A binder for this site on a response regulator from Deinococcus taeanensis must cover a broad patch of aliphatic and aromatic side chains while accommodating the charges and exposed backbone groups around it. Every structure and binding effect described here is a computational prediction, not a measurement.

Target sequence: MPSGAHETLSLMVVDDHEPDRMLVEEAFALLPYPVRIYCCSTGPEALAWLRDPARPRPDVILLDLNMPLMTGFDVLQAIRDDPALSAQPVVILSTSDVPDDIRRAYHLRAGAYCVKRVDFAGLLQQVEAMVRFWQHARFPHWPAGQTAGASEA

Starting binder, an 84-residue helical miniprotein: MSLKERIEEFLKEILPALKEYLEDEIYRPLALALAFFWMGVETQDDDEIIEESVKFRFEQWQERVKDNEELREEIKELFEKYIQ

The predicted pose of the binder on its target:
């Protein structure tokens, strides 16, 4: 039972827009459950990270679609085409609500498509709802070694 | 129950079934991705897109557990119960 499964949960946020990355970090920082967040601002940076054995592999990648150099779809395709990365859970987090973008993401085996909220209060409410659902999933406590409670009320 | 409420219940019943059969290091990131899936469904207003998204996820789970007939059938029964 206790192996690497009790380590702190981790996200990689891949988004070239710093304010959006900061909103995600701030929303998770207000929760009583620490999550480690790695940030990349471009697709090539994210892929280099994932392919570097000295770097930690995130539990989930939150991936924006609109980025310079490589779009989020280009990044997702590259992940699926690489046998070492092909099973990596990827969640699209984008302002696009276009149905064809959503269908394309799922065709490329995205685990979720989340339409990005631009207001902090809305994002926080969504993250709180997601965490309540996640707690039902019988995860080990986040983070490993910390008790649930109002450590940051 | 509304479509979103049915999906929430479907996901809540699938999670313990997957937990029972998967190693923690495999289950944990998949369950986190599924929690994000719920967040995405909650923010979507187009029922046709929601239904299509759930069908994609169901097919992904069917493929993932293809070597465990009992679990595969359980997930199928849950999908039929809540989604169809």
């Amino acid at each position: 039972m206790p192996s690497g499964a009790h380590e702190t949960l981790s996200l990689m946020v891949v988004d070239d827009h710093e304010p959006d990355r900061m909103l995600v970090e701030e929303a998770f920082a207000l929760l009583p459950y620490p999550v480690r967040i790695y940030c990349c601002s471009t697709g090539p940076e994210a892929l280099a990270w994932l392919r570097d054995p000295a770097r930690p592999r995130p539990d989930v990648i939150l991936l924006d679609l609109n980025m310079p150099l490589m779009t989020g779809f280009d990044v997702l395709q590259a992940i699926r085409d690489d046998p070492a990365l092909s099973a990596q859970p990827v969640v699209i987090l984008s302002t696009s609500d276009v149905p064809d973008d959503i269908r394309r993401a799922y065709h490329l085996r995205a685990g979720a498509y989340c339409v990005k909220r631009v207001d902090f209060a809305g994002l926080l409410q969504q993250v709180e709802a997601m965490v309540r659902f996640w707690q039902h999933a019988r995860f080990p406590h986040w983070p490993a070694g910390q008790t649930a409670g109002a450590s940051e009320a | 129950m509304s479509l979103k409420e049915r999906i929430e219940e479907f996901l809540k019943e699938i999670l313990p079934a997957l937990k029972e059969y998967l190693e923690d290091e495999i289950y944990r990131p998949l369950a986190l991705a599924l929690a994000f899936f719920w967040m995405g469904v909650e923010t979507q207003d187009d029922d046709e897109i929601i239904e299509e998204s759930v069908k994609f996820r169901f097919e992904q789970w069917q493929e993932r557990v293809k070597d465990n007939e009992e679990l595969r059938e359980e997930i199928k029964e849950l999908f039929e119960k809540y989604i169809q």

The binder's second helix lies across the target's strands and the helix bearing Met130, Phe133 and Trp134. Its first helix also meets target Phe133, while its third meets target Tyr106. The starting design serves as the current lead until a variant improves on it.

## Variant 1: positions 29, 31, 53 and 57

This variant changes binder proline 29 to methionine, alanine 31 to phenylalanine, serine 53 to proline and arginine 57 to glutamate. The original residues touch, respectively, target Asp59, Phe139, Tyr106, and both Tyr106 and Gly111. The computed result is far weaker binding, so the starting design stays. No reliable bound arrangement emerges. A new helical proline or crowding at position 31 could contribute, but the substitutions cannot be judged separately here.

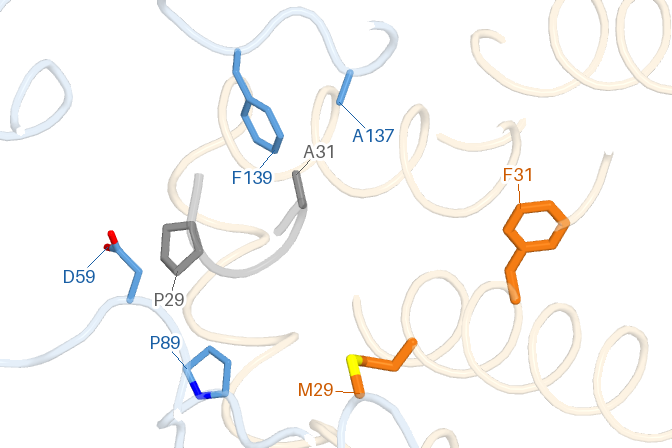
Alanine 31 to phenylalanine and proline 29 to methionine, overlaid on the earlier pose, with old side chains gray, new ones orange, and target Asp59, Pro89, Ala137 and Phe139 blue. Throughout, dashed lines are the polar contacts of just the one model drawn; the discussion ignores those that don't recur across predictions.

## Variant 2: position 33

Changing binder alanine 33 to glutamate replaces a methyl group that only grazes target Val60, Pro89, Gly111 and Ala112. With this substitution, the modelled complex seems more tightly bound, and the variant becomes the current lead. Glu33 rests against target Pro89 and Gly111, and binder Thr43 gains a hydrogen bond to target Gln126. The longer side chain probably spans a gap that alanine leaves open.

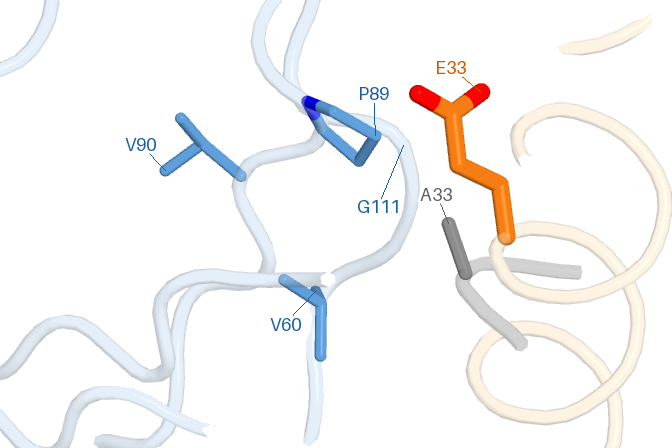
Alanine 33 to glutamate, beside target Val60, Pro89, Val90 and Gly111.

## Variant 3: position 53

Binder serine 53, which lies against target Tyr106, is changed to proline on its own. Once proline is introduced, the predicted interaction weakens, so serine stays. Pro53 touches target Ile102 instead, binder Ile49 loses that same partner, and binder Gln60 loses its hydrogen bond to the target's Tyr106 backbone. Proline lacks an amide hydrogen and may distort the third helix.

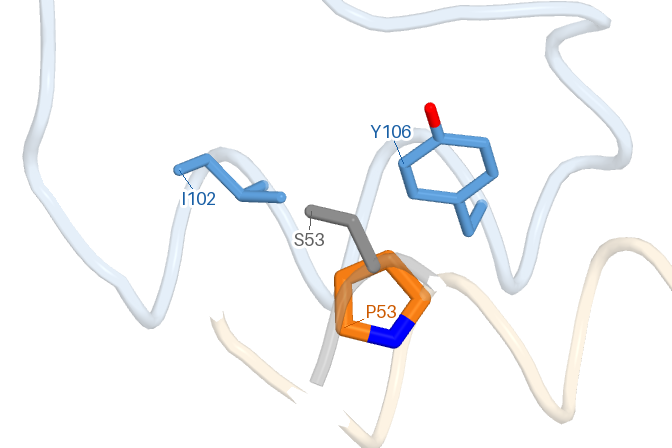
Serine 53 to proline, with target Ile102 and Tyr106.

## Variant 4: position 56

Changing binder phenylalanine 56 to tyrosine adds a hydroxyl to a ring touching target Arg103 and Tyr106. Predicted binding is level with the current lead, which is retained. Tyr56 keeps both contacts and adds target His107, suggesting that the hydroxyl is tolerated but contributes little.

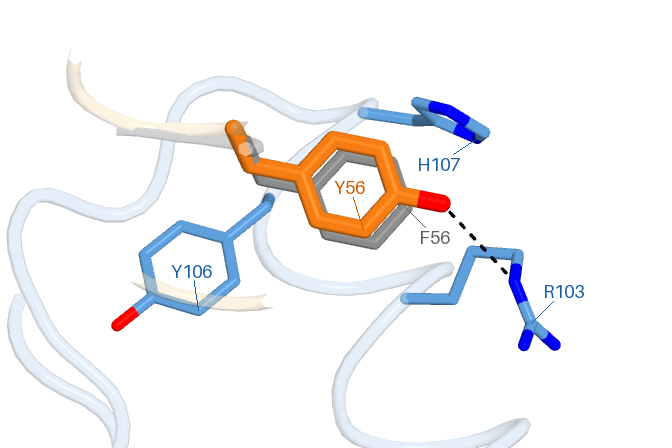
Phenylalanine 56 to tyrosine, near target Arg103, Tyr106 and His107.

## Variant 5: position 32

Binder Leu32 sits among target Leu9, Asp59, Val60 and Trp134. The leucine 32 to tyrosine variant is predicted to bind worse and is dropped. The binder shifts, Tyr32 meets target Pro140, and binder Leu11 and Leu15 lose their hold on target Phe133. The larger, rigid ring probably cannot fit the recess that leucine occupies.

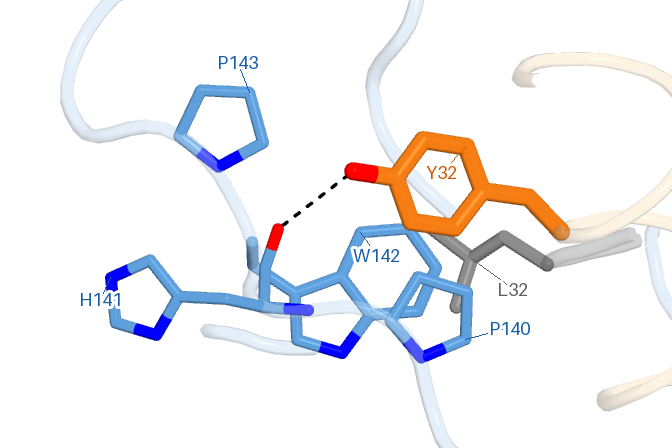
Leucine 32 to tyrosine, with the old binder overlaid on the new pose near target Pro140, His141, Trp142 and Pro143.

## Variant 6: position 57

Binder Arg57 touches target Gly111 and hydrogen-bonds to its backbone. For arginine 57 to glutamate alone, computed binding is essentially unaltered, and arginine stays. Glu57 only brushes target Tyr106 and Gly111, while binder Phe37 and Gln60 lose contacts with Tyr106. The contacts do not explain why these losses cost so little.

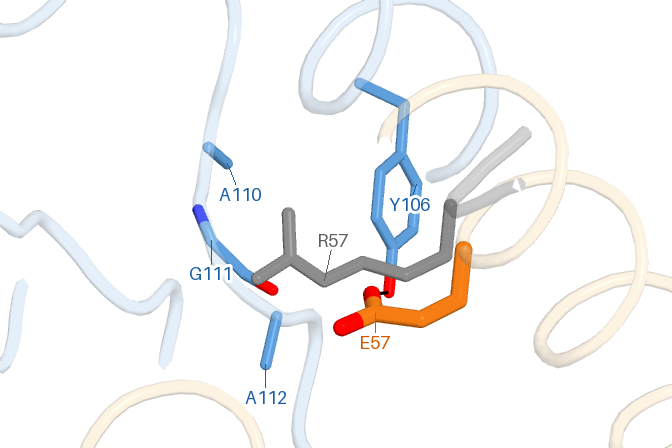
Arginine 57 to glutamate, with target Tyr106, Ala110, Gly111 and Ala112.

## Variant 7: position 43

Changing binder threonine 43 to serine removes a methyl group from a residue that touches and hydrogen-bonds to target Gln126. With serine, the modelled complex seems more tightly bound, and this becomes the current lead. Ser43 still touches Gln126 but lacks the hydrogen bond, so the contacts offer no clear explanation. A smaller side chain may simply fit more easily.

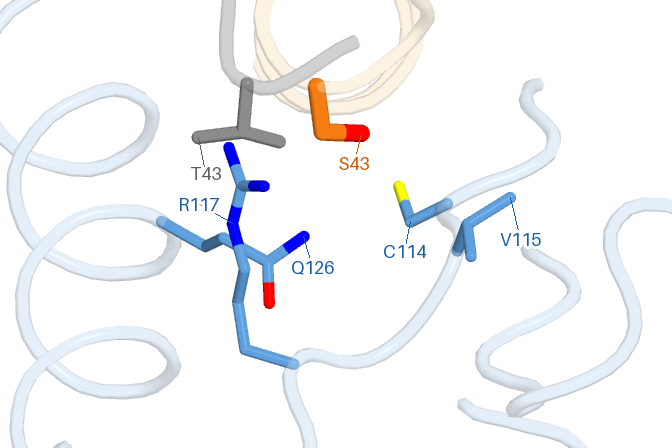
Threonine 43 to serine, beside target Cys114, Val115, Arg117 and Gln126.

## Variant 8: position 31

Binder Ala31 makes only glancing contact with target Phe133, Trp134 and Ala137. Once alanine 31 is changed to asparagine, the predicted interaction weakens, so alanine stays. Asn31 scarcely reaches target Trp134 and Arg138, and among other rearrangements binder Tyr27 loses its hydrogen bond to the target's Ala137 backbone. Asparagine favors helices less than alanine does, and its polar amide may suit these aromatic surroundings poorly.

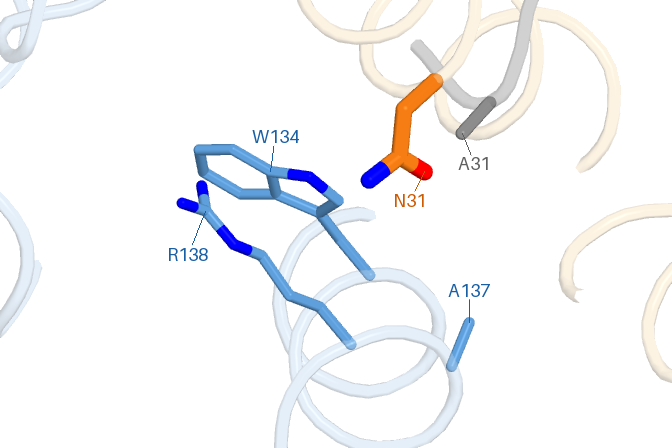
Alanine 31 to asparagine, near target Trp134, Ala137 and Arg138.

## Variant 9: position 33

Changing binder glutamate 33 back to alanine shortens the side chain lying against target Pro89 and Gly111. Predicted binding falls far below that of the current lead, so glutamate stays. Ala33 exchanges those partners for the target's terminal Ala153. The reversal supports the inference that reaching the Pro89 and Gly111 surface is useful.

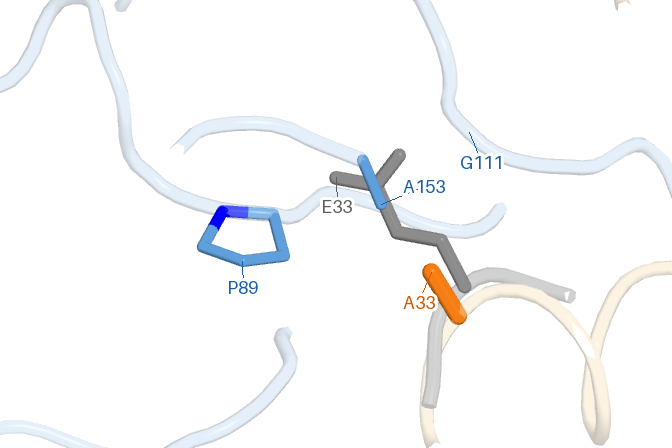
Glutamate 33 to alanine, with target Pro89, Gly111 and Ala153.

## Variant 10: position 43

Binder Ser43 rests against target Gln126. The serine 43 to methionine variant is predicted to bind far worse and is discarded. Met43 retains Gln126 and also reaches target Arg117, so added contact need not mean a better fit. Serine outperforms both threonine and methionine, suggesting that this partly polar spot favors a small side chain.

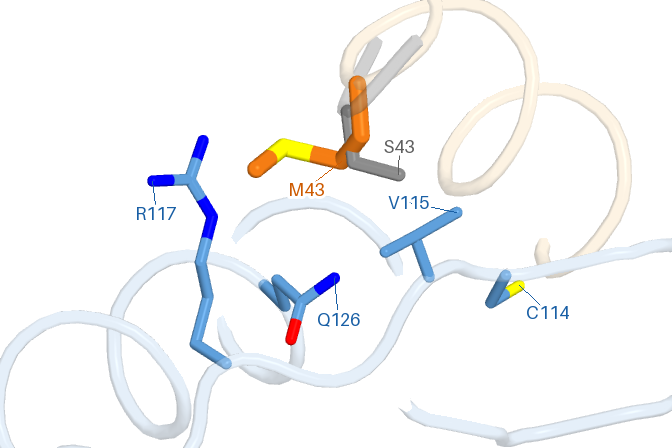
Serine 43 to methionine, beside target Cys114, Val115, Arg117 and Gln126.

## Variant 11: position 40

Binder Gly40 lightly contacts target Tyr113 and Cys114. For glycine 40 to arginine, the computed result is far weaker binding, and glycine stays. The variant has no dependable placement from which to read contacts. The helix probably passes too close to the target's strand to admit a long, charged side chain.

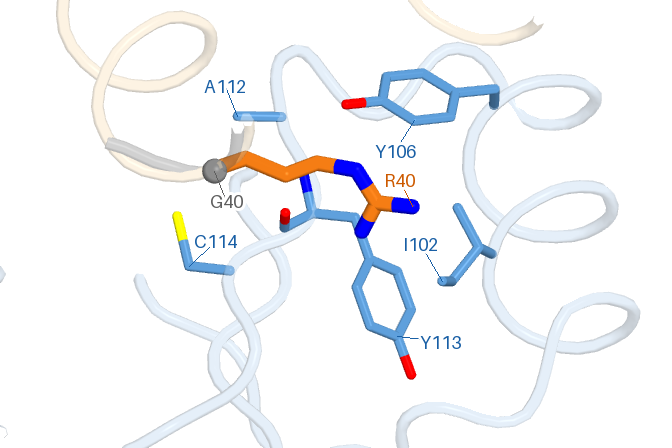
Glycine 40 to arginine, overlaid on the earlier pose with target Ile102, Tyr106, Ala112, Tyr113 and Cys114.

## Variant 12: position 52

Changing binder glutamate 52 to glutamine neutralizes a residue that forms a salt bridge with target Arg103. With glutamine, the modelled complex seems about as tightly bound, and the current lead stands. The bridge disappears and Gln52 merely grazes target Pro99. Exposed ion pairs often contribute little because water competes for them, and new contacts elsewhere, such as binder Phe37 with target Ala112, may compensate.

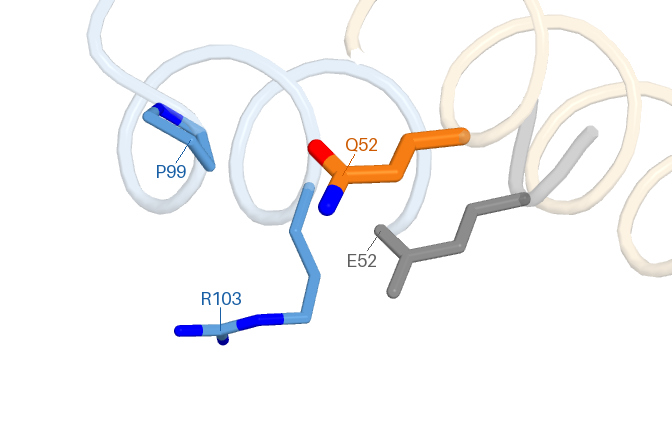
Glutamate 52 to glutamine, near target Pro99 and Arg103.

## Variant 13: position 11

Binder Leu11 lies against target Phe133. Once leucine 11 is changed to tyrosine, the predicted interaction weakens, so leucine stays. Tyr11 still meets Phe133, although binder Arg57 loses contact with target Tyr106. The local contacts leave the result unexplained, but the bulkier ring may disturb the packing of the binder's helices.

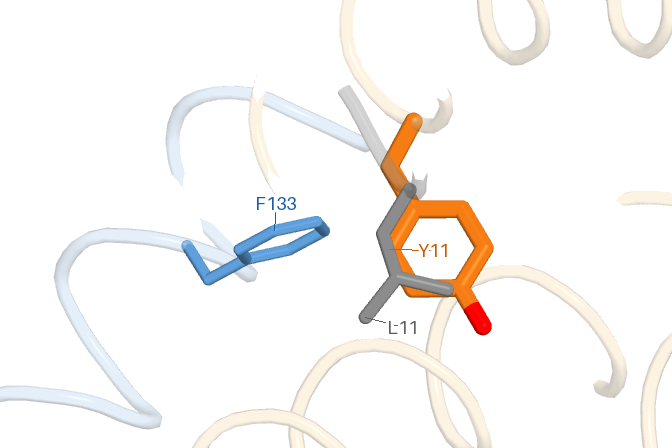
Leucine 11 to tyrosine, beside target Phe133.

## Variant 14: positions 26, 49, 56 and 57

This variant changes binder isoleucine 26 to glutamate, isoleucine 49 to leucine, phenylalanine 56 to isoleucine and arginine 57 to lysine. Ile26 has no consistent target partner, Ile49 touches target Ile102, and Phe56 touches target Tyr106 and His107. Arg57 meets target Tyr106 and Gly111, hydrogen-bonding to the latter's backbone. Predicted binding rises above that of the current lead, and all four substitutions are carried forward.

Glu26 still lacks a partner, Leu49 spans target Pro99 and Ile102, and Ile56 keeps Tyr106. Lys57 retains arginine's packing partners but bonds to the backbone of target Ala110. Binder Ser43 leaves target Gln126 to hydrogen-bond with the backbone of target Val115, and binder Gln44 bonds to that of target Tyr113. The binder may sit better along this strand, though no single substitution can take the credit.

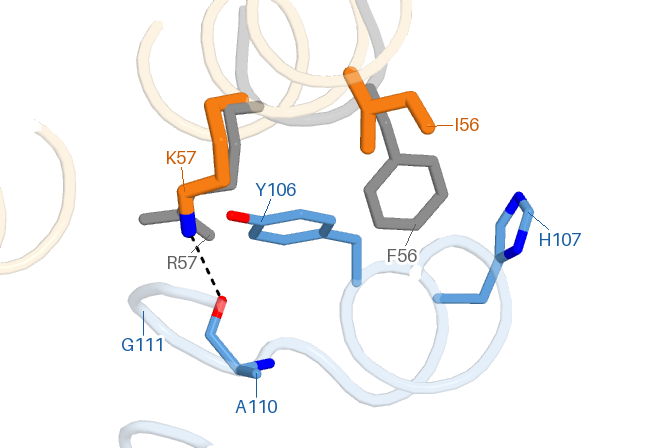
Arginine 57 to lysine and phenylalanine 56 to isoleucine, with target Tyr106, His107, Ala110 and Gly111.

## Variant 15: position 60

Binder Gln60 hydrogen-bonds to the backbone of target Tyr106. The glutamine 60 to serine variant is predicted to bind worse and is set aside. Ser60 only skims target Arg109 and is probably too short to make the bond. Binder Arg28 also approaches target Arg138, which may add repulsion.

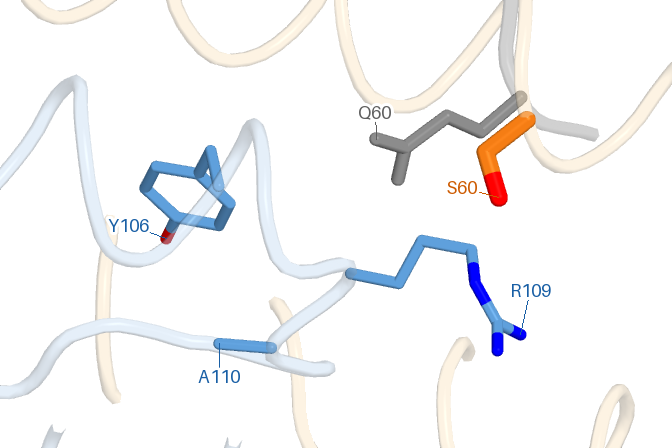
Glutamine 60 to serine, near target Tyr106, Arg109 and Ala110.

## Variant 16: position 12

Binder Lys12 lies against target Phe133 and His136. For lysine 12 to leucine, computed binding is about the same, and lysine stays. Leu12 keeps both partners, suggesting that hydrocarbon contact matters more here than charge.

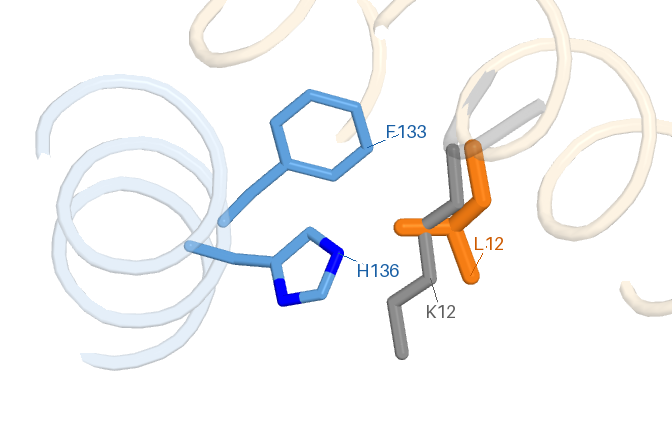
Lysine 12 to leucine, beside target Phe133 and His136.

## What the target asks of a binder

The best design is variant 14, predicted to bind far better than the start. It carries Glu26, Glu33, Ser43, Leu49, Ile56 and Lys57.

Final sequence: MSLKERIEEFLKEILPALKEYLEDEEYRPLALELAFFWMGVESQDDDELIEESVKIKFEQWQERVKDNEELREEIKELFEKYIQ

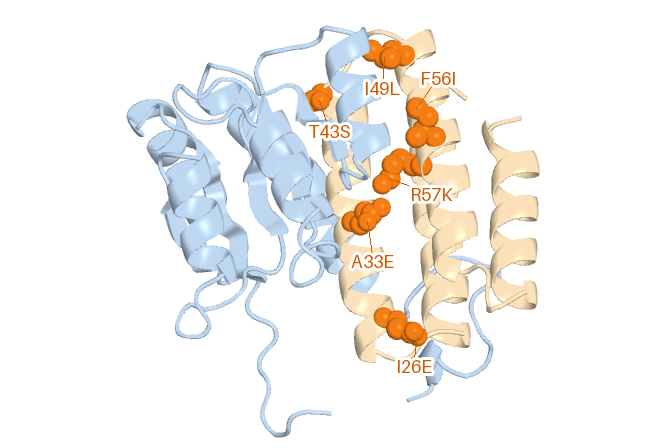
The whole final complex, with the target pale blue, the binder pale orange and side chains that differ from the start as orange spheres.

The predictions favor a hydrophobic second helix, with binder Leu32, Ala35, Phe36 and Met39 covering the patch around target Val60, Met130 and Trp134, although only Leu32 among these is varied here. Binder Leu11, Leu15 and Trp38 gather around target Phe133, while binder Phe37, Ser53, Ile56 and Lys57 surround target Tyr106.

Around this core, they favor matching side-chain length to the available space: glutamate at binder position 33 reaching target Gly111, glutamine at 60 reaching the target backbone, and small residues at 31, 40 and 43. Positions 12, 52, 56 and 57 tolerate the single substitutions tried. The predictions argue against tyrosine at 11 or 32, asparagine at 31, arginine at 40, methionine at 43, proline at 53, and shortening the side chains at 33 or 60.